# A minibinder against a Methanobrevibacter PIN domain

The surface covered by the binder, on a PIN domain-containing protein from Methanobrevibacter, was largely helical. It offered a patch of phenylalanines and aliphatic side chains, accompanied by tyrosines, several acidic residues and a loop bearing an arginine. All structures and binding outcomes described here were computed, and none was checked by experiment.

Target sequence: MIFLDSSFLIAFFLRTNSNYERASEIFESTIKDETFLISHHVLSEIITMVGRKIDSKASFEVYNFLIYSCKVHTESSKDYNKAINLFVQYDGDLSFVDCLNLAIMESRNISKIASFDDNFDMVKDIERIH

Starting binder, 75 residues: MSILEKLKELKSSFPDDDKIGFYAQIMLFLYSKGNLEQFIKIVEKFKSVYEEDGKYPEALKEINEILELGRKELQ

In silico complex, binder last:
């Protein structure tokens, strides 16, 4: 199972993104056979970005696609409590949302993340796919 | 040409178009996962959206060819 970060999915869906071709390559060569995990926060971010860059009909389609193709984790108060402790631990060098993604990954014993955000490289025991 | 090659060609032929790239990536994902019925449904939606828009006659031709090949593969 692999967590899909917003930076990966934005690149995957938006042809004009500088990482579009790399995101396509990662899917085809590395993660195609994985089970994909996202959060509702990631889902919301992708819907908003696709709507801004394309249109609301594309937002409707990406919503249905992601619900079909991924497991969607519902963030709990426990996830937020872990996230704020991680945020303090890293002295704000990871965004709160990145810390929330890490908290979710820890709760599910997931060590792999598809992400173009190199800030995750400071995190022990995480494999960033990029 | 194969479905996979036609979808990759569709992406390369419209490098500045987020809308074409978006649908092409969804079609590639679903085809690559082996969900042929869902793939055909998405290709039909793509065709319908661009028929209403009227901006993409060359893409519609490619989509019709992809649909024909996909329906044949489903048999």
């Amino acid at each position: 199972m692999i967590f899909l970060d917003s930076s990966f999915l934005i690149a995957f869906f938006l042809r004009t993104n500088s990482n579009y071709e790399r995101a396509s390559e990662i899917f085809e060569s590395t993660i195609k056979d994985e089970t994909f995990l996202i959060s509702h926060h990631v889902l919301s971010e992708i819907i908003t970005m696709v709507g801004r860059k394309i249109d609301s009909k594309a937002s409707f389609e990406v919503y249905n696609f992601l619900i079909y193709s991924c497991k969607v984790h519902t963030e709990s108060s426990k996830d937020y409590n872990k996230a704020i402790n991680l945020f303090v631990q890293y002295d704000g060098d990871l965004s709160f949302v990145d810390c929330l993604n890490l908290a979710i990954m820890e709760s599910r014993n997931i060590s792999k993340i598809a992400s173009f955000d190199d800030n995750f490289d400071m995190v022990k025991d995480i494999e960033r796919i990029h | 040409m194969s479905i996979l090659e036609k979808l990759k060609e569709l992406k390369s032929s419209f490098p500045d178009d987020d809308k074409i790239g978006f649908y092409a990536q969804i079609m590639l994902f679903l085809y690559s996962k082996g969900n042929l019925e869902q793939f055909i449904k998405i290709v039909e939606k793509f065709k319908s959206v661009y028929e209403e828009d009227g901006k993409y006659p060359e893409a519609l031709k490619e989509i019709n060819e992809i649909l024909e090949l996909g329906r044949k593969e489903l048999q």

The binder laid its second helix along the hydrophobic patch, while its first and third helices added mostly polar contacts. A script chose replacements in the binder, and each mutant was compared with its parent, the best design up to that point.

## 1. Lys11Arg

Lys11, in the first helix, touched target Tyr20, hydrogen-bonded to target Ser24 and made a backbone hydrogen bond to target Arg15. The mutant's predicted association was favored over the parent's, and the replacement was kept. Arginine stayed against Tyr20 and formed a salt bridge with target Glu28, which binder Leu28 now also touched. The longer reach of the guanidinium group probably made this ion pair possible.

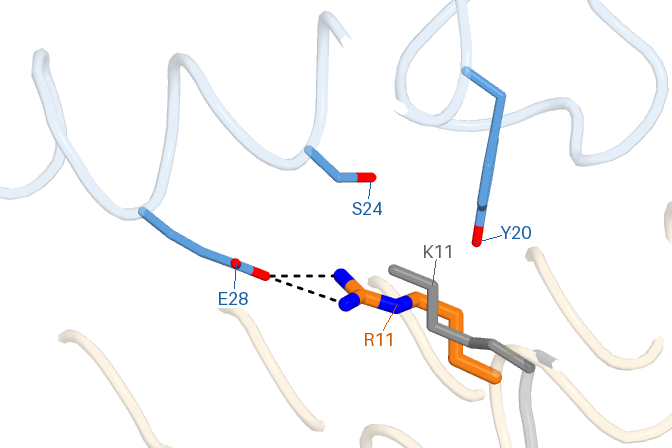
Lys11Arg, with the old side chain in gray, the new one in orange, and target Tyr20, Ser24 and Glu28 in blue. Dashes in these pictures mark polar contacts in a single prediction; the description keeps to bonds found in a majority of the models.

## 2. Lys45Pro

Lys45, in the third helix, lay against target Glu61 and formed a salt bridge with it. Modelling indicated impaired binding, so the parent stood. Proline made no lasting target contact. Loss of the charge pair was a likely cause, and proline, lacking an amide hydrogen, may also have strained the helix.

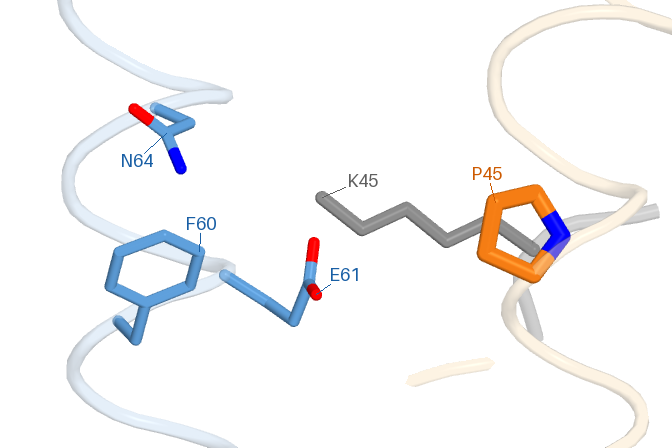
Lys45Pro beside target Phe60, Glu61 and Asn64.

## 3. Phe29Ala

Phe29, in the second helix, sat among target Phe12, Phe27, Phe36, Phe65 and Ser69. The replacement was predicted to benefit binding and was carried forward. Alanine still touched Phe12, Phe27 and Phe65. Elsewhere, the backbone of binder residues 11, 13 and 14 gained hydrogen bonds to target Arg15, while binder Asp18 lost its bonds to that loop's backbone. The large ring may have crowded the aromatic patch, with a methyl group allowing better seating.

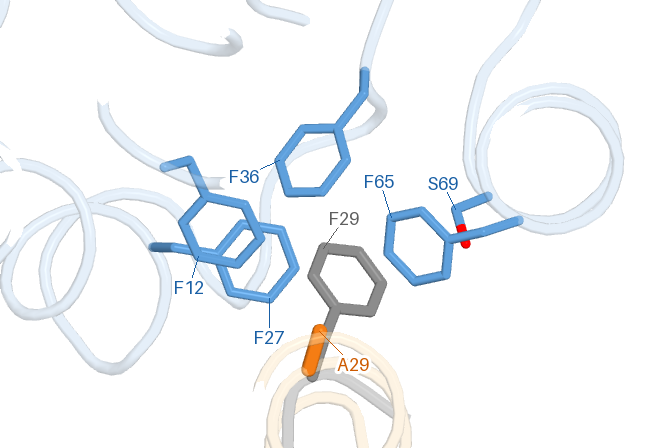
Phe29Ala among target Phe12, Phe27, Phe36, Phe65 and Ser69.

## 4. Gly21Gln + Lys33Ile

In the second helix, Gly21 only grazed target Arg15 and Tyr20. Lys33 rested on target Phe27 and Phe36 and hydrogen-bonded to the target backbone at Lys32 and Glu34. Computed association was strongly disfavored, and the pair was discarded. The mutant could not be placed reliably on the target, so contacts neither explained the loss nor divided it between the replacements.

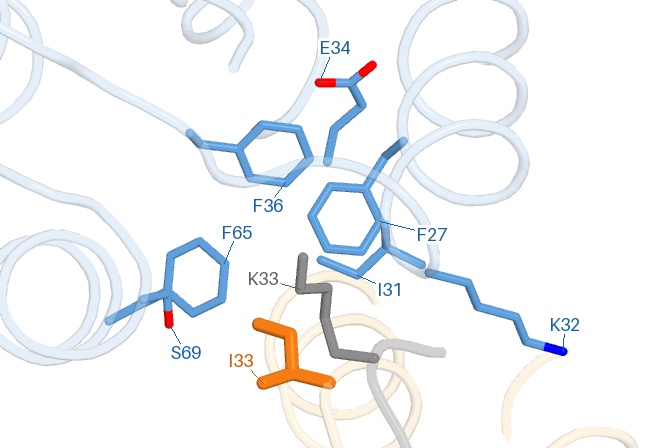
Lys33Ile with nearby target residues, including Phe27, Lys32, Glu34 and Phe36.

## 5. Arg11Lys + Lys45Ala

Arg11 and Lys45 formed salt bridges with target Glu28 and Glu61, respectively. The prediction was impaired binding, and neither replacement was kept. Lys11 hydrogen-bonded to target Ser24 instead of pairing with Glu28, and Ala45 scarcely reached Glu61. Either missing salt bridge could have contributed.

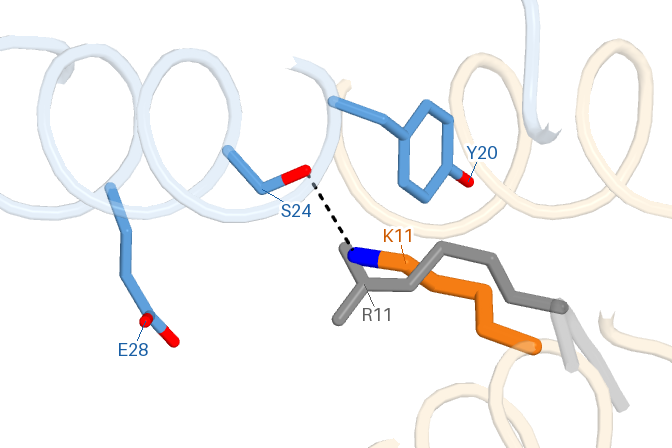
Arg11Lys beside target Tyr20, Ser24 and Glu28.

## 6. Ile26Met

Ile26, midway along the second helix, contacted target Phe13, Glu61 and Phe65. Methionine was computed to be detrimental to binding and was not retained. It kept all three neighbors and added target Val62, so the contacts did not explain the result. A flexible chain may have cost more to immobilize than the branched isoleucine.

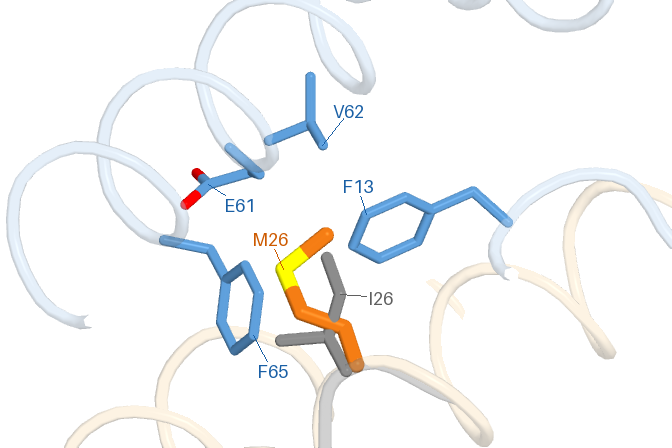
Ile26Met among target Phe13, Glu61, Val62 and Phe65.

## 7. Phe22Leu + Asn35Gln

Phe22, in the second helix, occupied a site lined by target Phe13, Val50, Ile54, Ala58 and Val62. Asn35, in the following loop, just brushed target Tyr68. Predicted association was favored for this mutant, which became the parent. Leucine kept all of the ring's neighbors except Val50, and glutamine lay against Tyr68 and hydrogen-bonded to it. Binder Lys19 also gained a salt bridge with target Asp55. An easier fit at position 22, a longer reach at 35, or both could have been responsible.

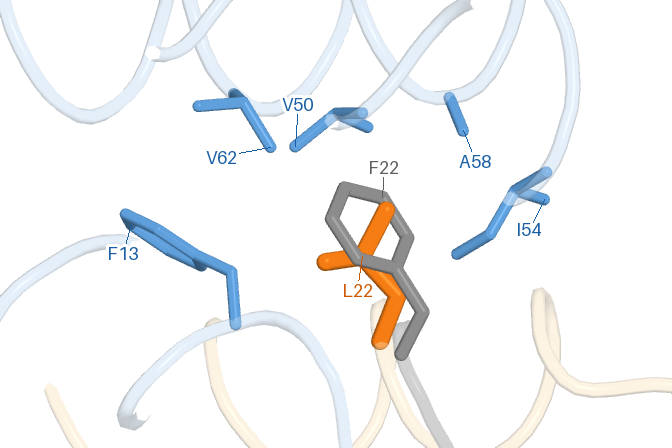
Phe22Leu among target Phe13, Val50, Ile54, Ala58 and Val62.

## 8. Gln38Met

Gln38, in the third helix, leaned on target Tyr68. The model gave impaired binding, leaving the parent in place. Methionine touched the same ring, so the local contacts offered no explanation. The cost may have been indirect, since binder Tyr23 lost its hydrogen bond to target Glu61.

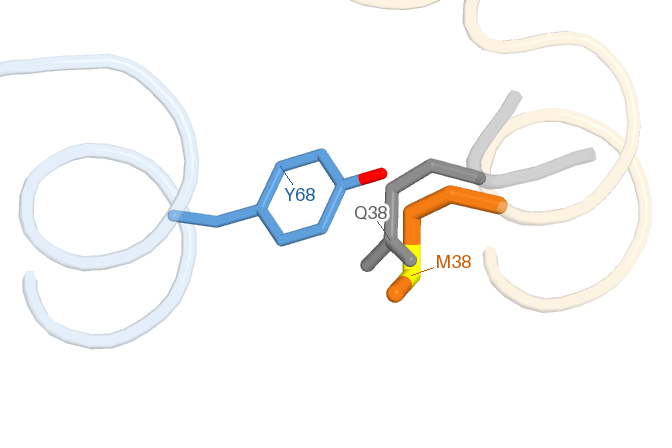
Gln38Met beside target Tyr68.

## 9. Arg11Ala

Arg11 paired with target Glu28 and bonded through its backbone to target Arg15. The replacement was predicted to harm binding and was dropped. Alanine made only a backbone hydrogen bond to target Tyr20. A short, uncharged side chain could not pair with Glu28, which probably accounted for the decline.

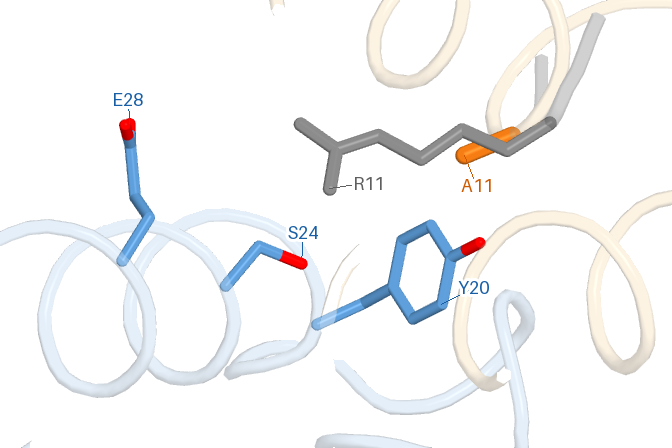
Arg11Ala beside target Tyr20, Ser24 and Glu28.

## 10. Pro15Glu + Leu22Gln

Pro15, in the binder's first loop, lightly touched target Arg15, while Leu22 nestled among target Phe13, Ile54, Ala58 and Val62. Modelled association was strongly disfavored relative to the parent, which was retained. Glu15 remained at the margin of Arg15, and Gln22 kept only Ile54. A polar amide in a hydrophobic site was the likelier cause, although the two replacements were not separated.

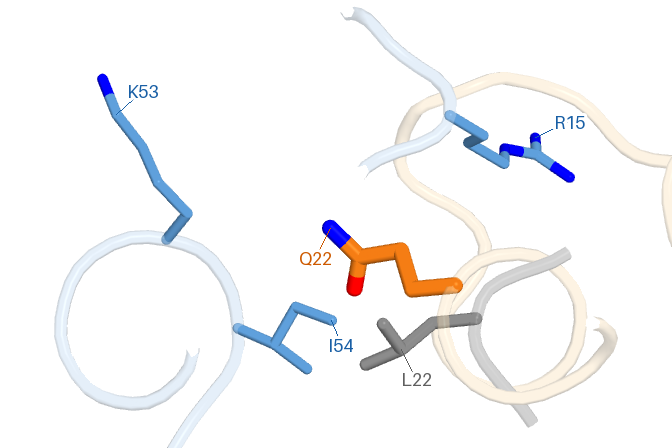
Leu22Gln, with the old binder laid onto the new pose, near target Arg15, Lys53 and Ile54.

## 11. Tyr23Phe

Tyr23, in the second helix, rested against target Glu61 and hydrogen-bonded to it. The calculation showed greatly impaired binding, and tyrosine stayed. Phenylalanine made little contact with Glu61. Because the two side chains differ only by a hydroxyl, the result suggested that its hydrogen bond to the carboxylate was an important anchor.

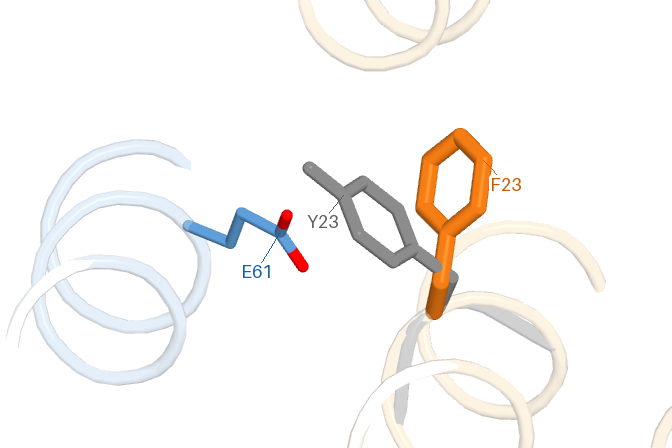
Tyr23Phe beside target Glu61.

## 12. Lys45Ala

In this parent, the only target contact of Lys45 was its salt bridge with Glu61. Alanine was detrimental to predicted binding and was set aside. It hardly reached Glu61, and binder Lys8 also lost its salt bridge with target Glu28. Since alanine suits helices well, the missing charge was the simplest explanation shared by this mutant and Lys45Pro.

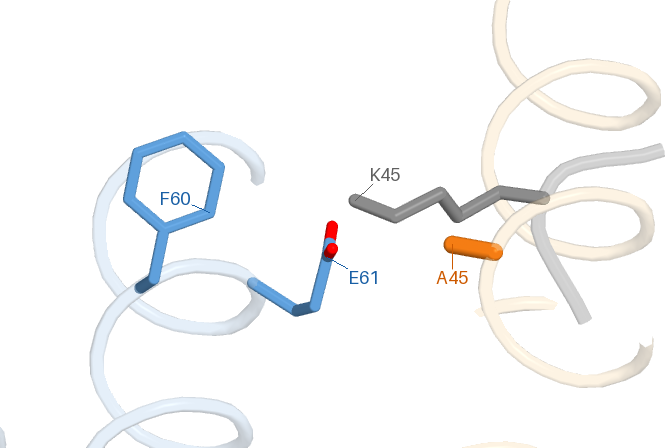
Lys45Ala beside target Phe60 and Glu61.

## 13. Leu28Met

Leu28, in the second helix, lay against target Glu28. The mutant's computed association was less favorable than the parent's, so leucine remained. Methionine found no steady partner, and binder Arg11 turned from Glu28 to target Glu21 and Ser24. Leucine may have helped hold the original ion pair in place. The bond from binder Tyr23 to target Glu61 was also lost.

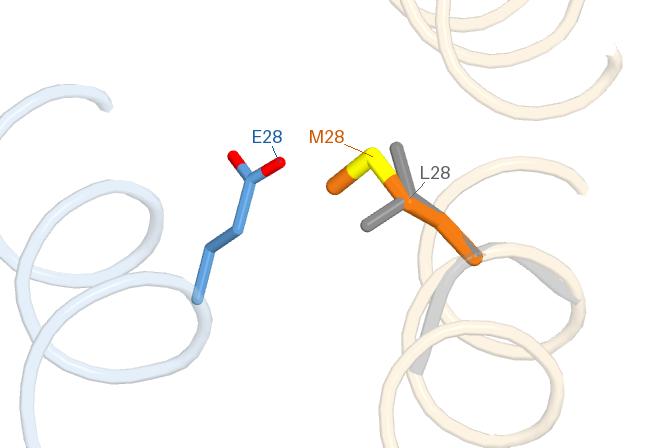
Leu28Met beside target Glu28.

## 14. Lys8Tyr + Pro15Ala

Lys8, in the first helix, formed a salt bridge with target Glu28, and Pro15 skimmed target Arg15. Modelled binding was essentially unaltered, and the parent was kept. Tyrosine lay against Glu28, alanine stayed peripheral, and binder Arg11 regained contact with target Tyr20. The Lys8 salt bridge appeared replaceable, perhaps because Arg11 still paired with the same carboxylate, though opposing effects could have cancelled.

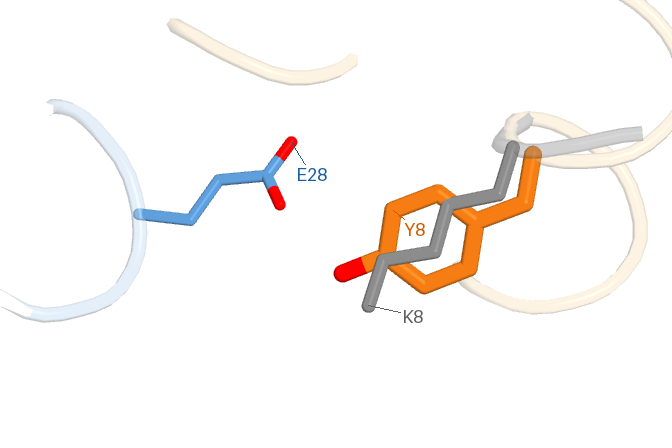
Lys8Tyr beside target Glu28.

## 15. Leu22Phe

Leu22 contacted target Phe13, Ile54, Ala58 and Val62, and this replacement restored the starting residue while retaining binder Gln35. It was predicted to be detrimental to binding and was not adopted. The ring reached target Val50 again, but binder Asp18 left Ile54 and binder Lys19 lost its salt bridge with target Asp55. Leucine thus had an advantage of its own, plausibly because its smaller size let neighboring residues settle.

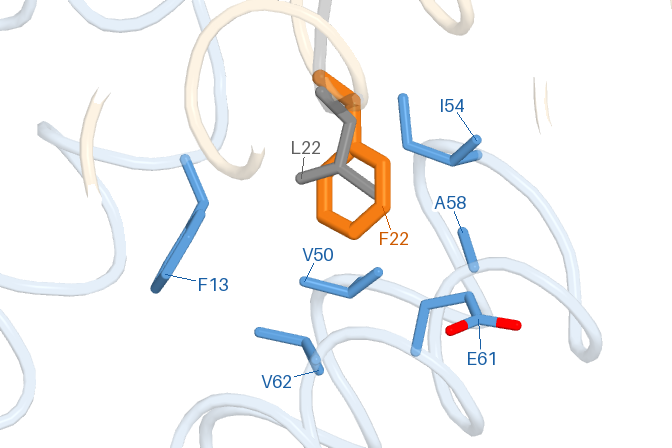
Leu22Phe among target Phe13, Val50, Ile54, Ala58, Glu61 and Val62.

## 16. Lys19Thr + Gly21Gln

Lys19, early in the second helix, paired with target Asp55 and touched target Ala58. Gly21 lay at the fringe of target Arg15 and Tyr20. Predicted association was far less favorable than the parent's, and both replacements were dropped. Threonine had no stable target contact. Glutamine pressed on Arg15 and hydrogen-bonded to Tyr20, while binder Arg11 and Ser13 lost their backbone bonds to Arg15 and Arg11 lost target Glu28. Crowding at position 21 would fit both mutants containing Gly21Gln, but that replacement was never tested alone.

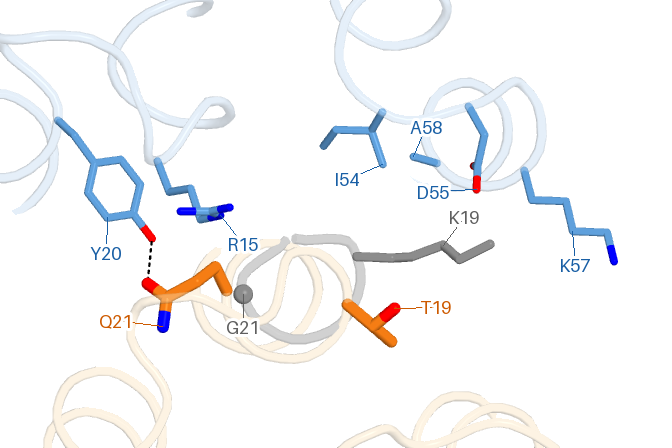
Lys19Thr + Gly21Gln near target Arg15, Tyr20, Ile54, Asp55, Lys57 and Ala58.

## 17. Arg11Lys

Arg11, which engaged target Glu28 and Arg15, was now returned to lysine with no other change. The model reported impaired binding, so arginine was retained. Lysine kept the backbone bond to Arg15 and contacted target Tyr20 and Ser24, but made no salt bridge with Glu28. Positive charge alone was apparently insufficient without arginine's reach and shape.

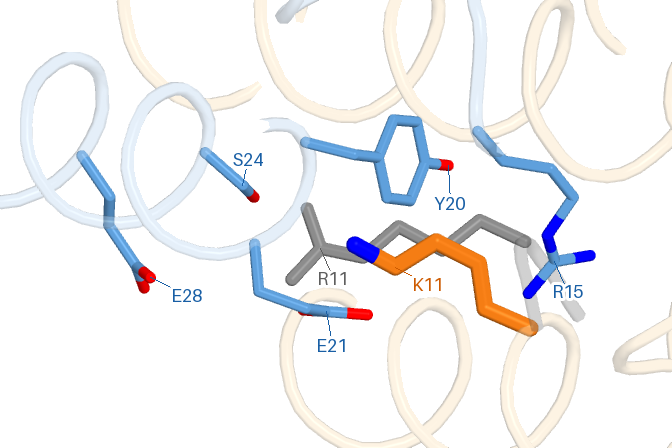
Arg11Lys near target Arg15, Tyr20, Glu21, Ser24 and Glu28.

## 18. Leu22Asp

Leu22 sat between target Phe13, Ile54, Ala58 and Val62. Aspartate was computed to be detrimental to binding, and the parent stood. It touched only target Arg15 and Ile54, binder Tyr23 gained new partners, and binder residues 11, 13 and 14 lost their backbone bonds to Arg15. The interface probably shifted to avoid burying a carboxylate among nonpolar groups.

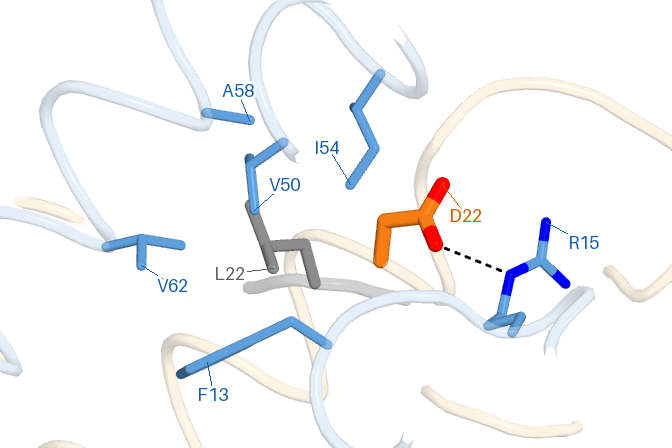
Leu22Asp with target Phe13, Arg15, Val50, Ile54, Ala58 and Val62.

## The resulting design and the target's preferences

The best design carried Lys11Arg + Phe22Leu + Phe29Ala + Asn35Gln. Its predicted binding was far better than that of the starting design, and its interface was modelled with confidence.

Final sequence: MSILEKLKELRSSFPDDDKIGLYAQIMLALYSKGQLEQFIKIVEKFKSVYEEDGKYPEALKEINEILELGRKELQ

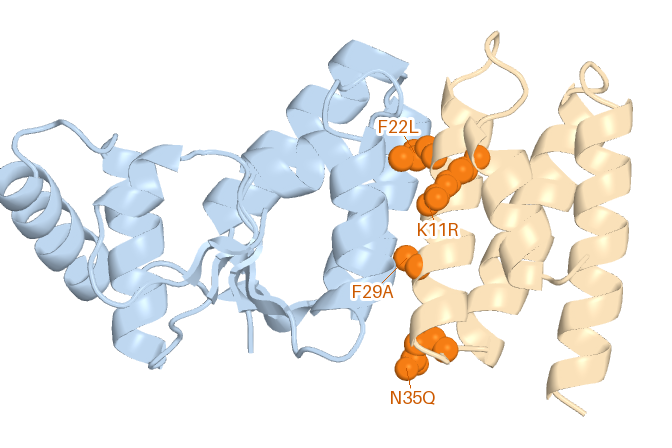
The final complex, with the target in pale blue, the binder in pale orange and the side chains that differ from the start as orange spheres.

Along the target's hydrophobic patch, the predictions favored modestly sized nonpolar side chains on the binder: leucine at 22, isoleucine at 26 and alanine at 29. Around that core they favored specific partners for the target's acids, with binder Arg11 facing Glu28, and binder Tyr23, hydroxyl intact, and Lys45 facing Glu61. Binder Lys19 against target Asp55 and binder Gln35 against target Tyr68 belonged to the favored arrangement, although their separate contributions were not established.

The predictions argued against phenylalanine at binder positions 22 and 29, aspartate at 22, and methionine at 26, 28 or 38. Glutamine at 21 or 22 appeared only in strongly disfavored double mutants and warranted caution. Overall, they favored a compact hydrophobic fit that preserved the surrounding salt bridges and hydrogen bonds, even where a larger side chain touched more of the target.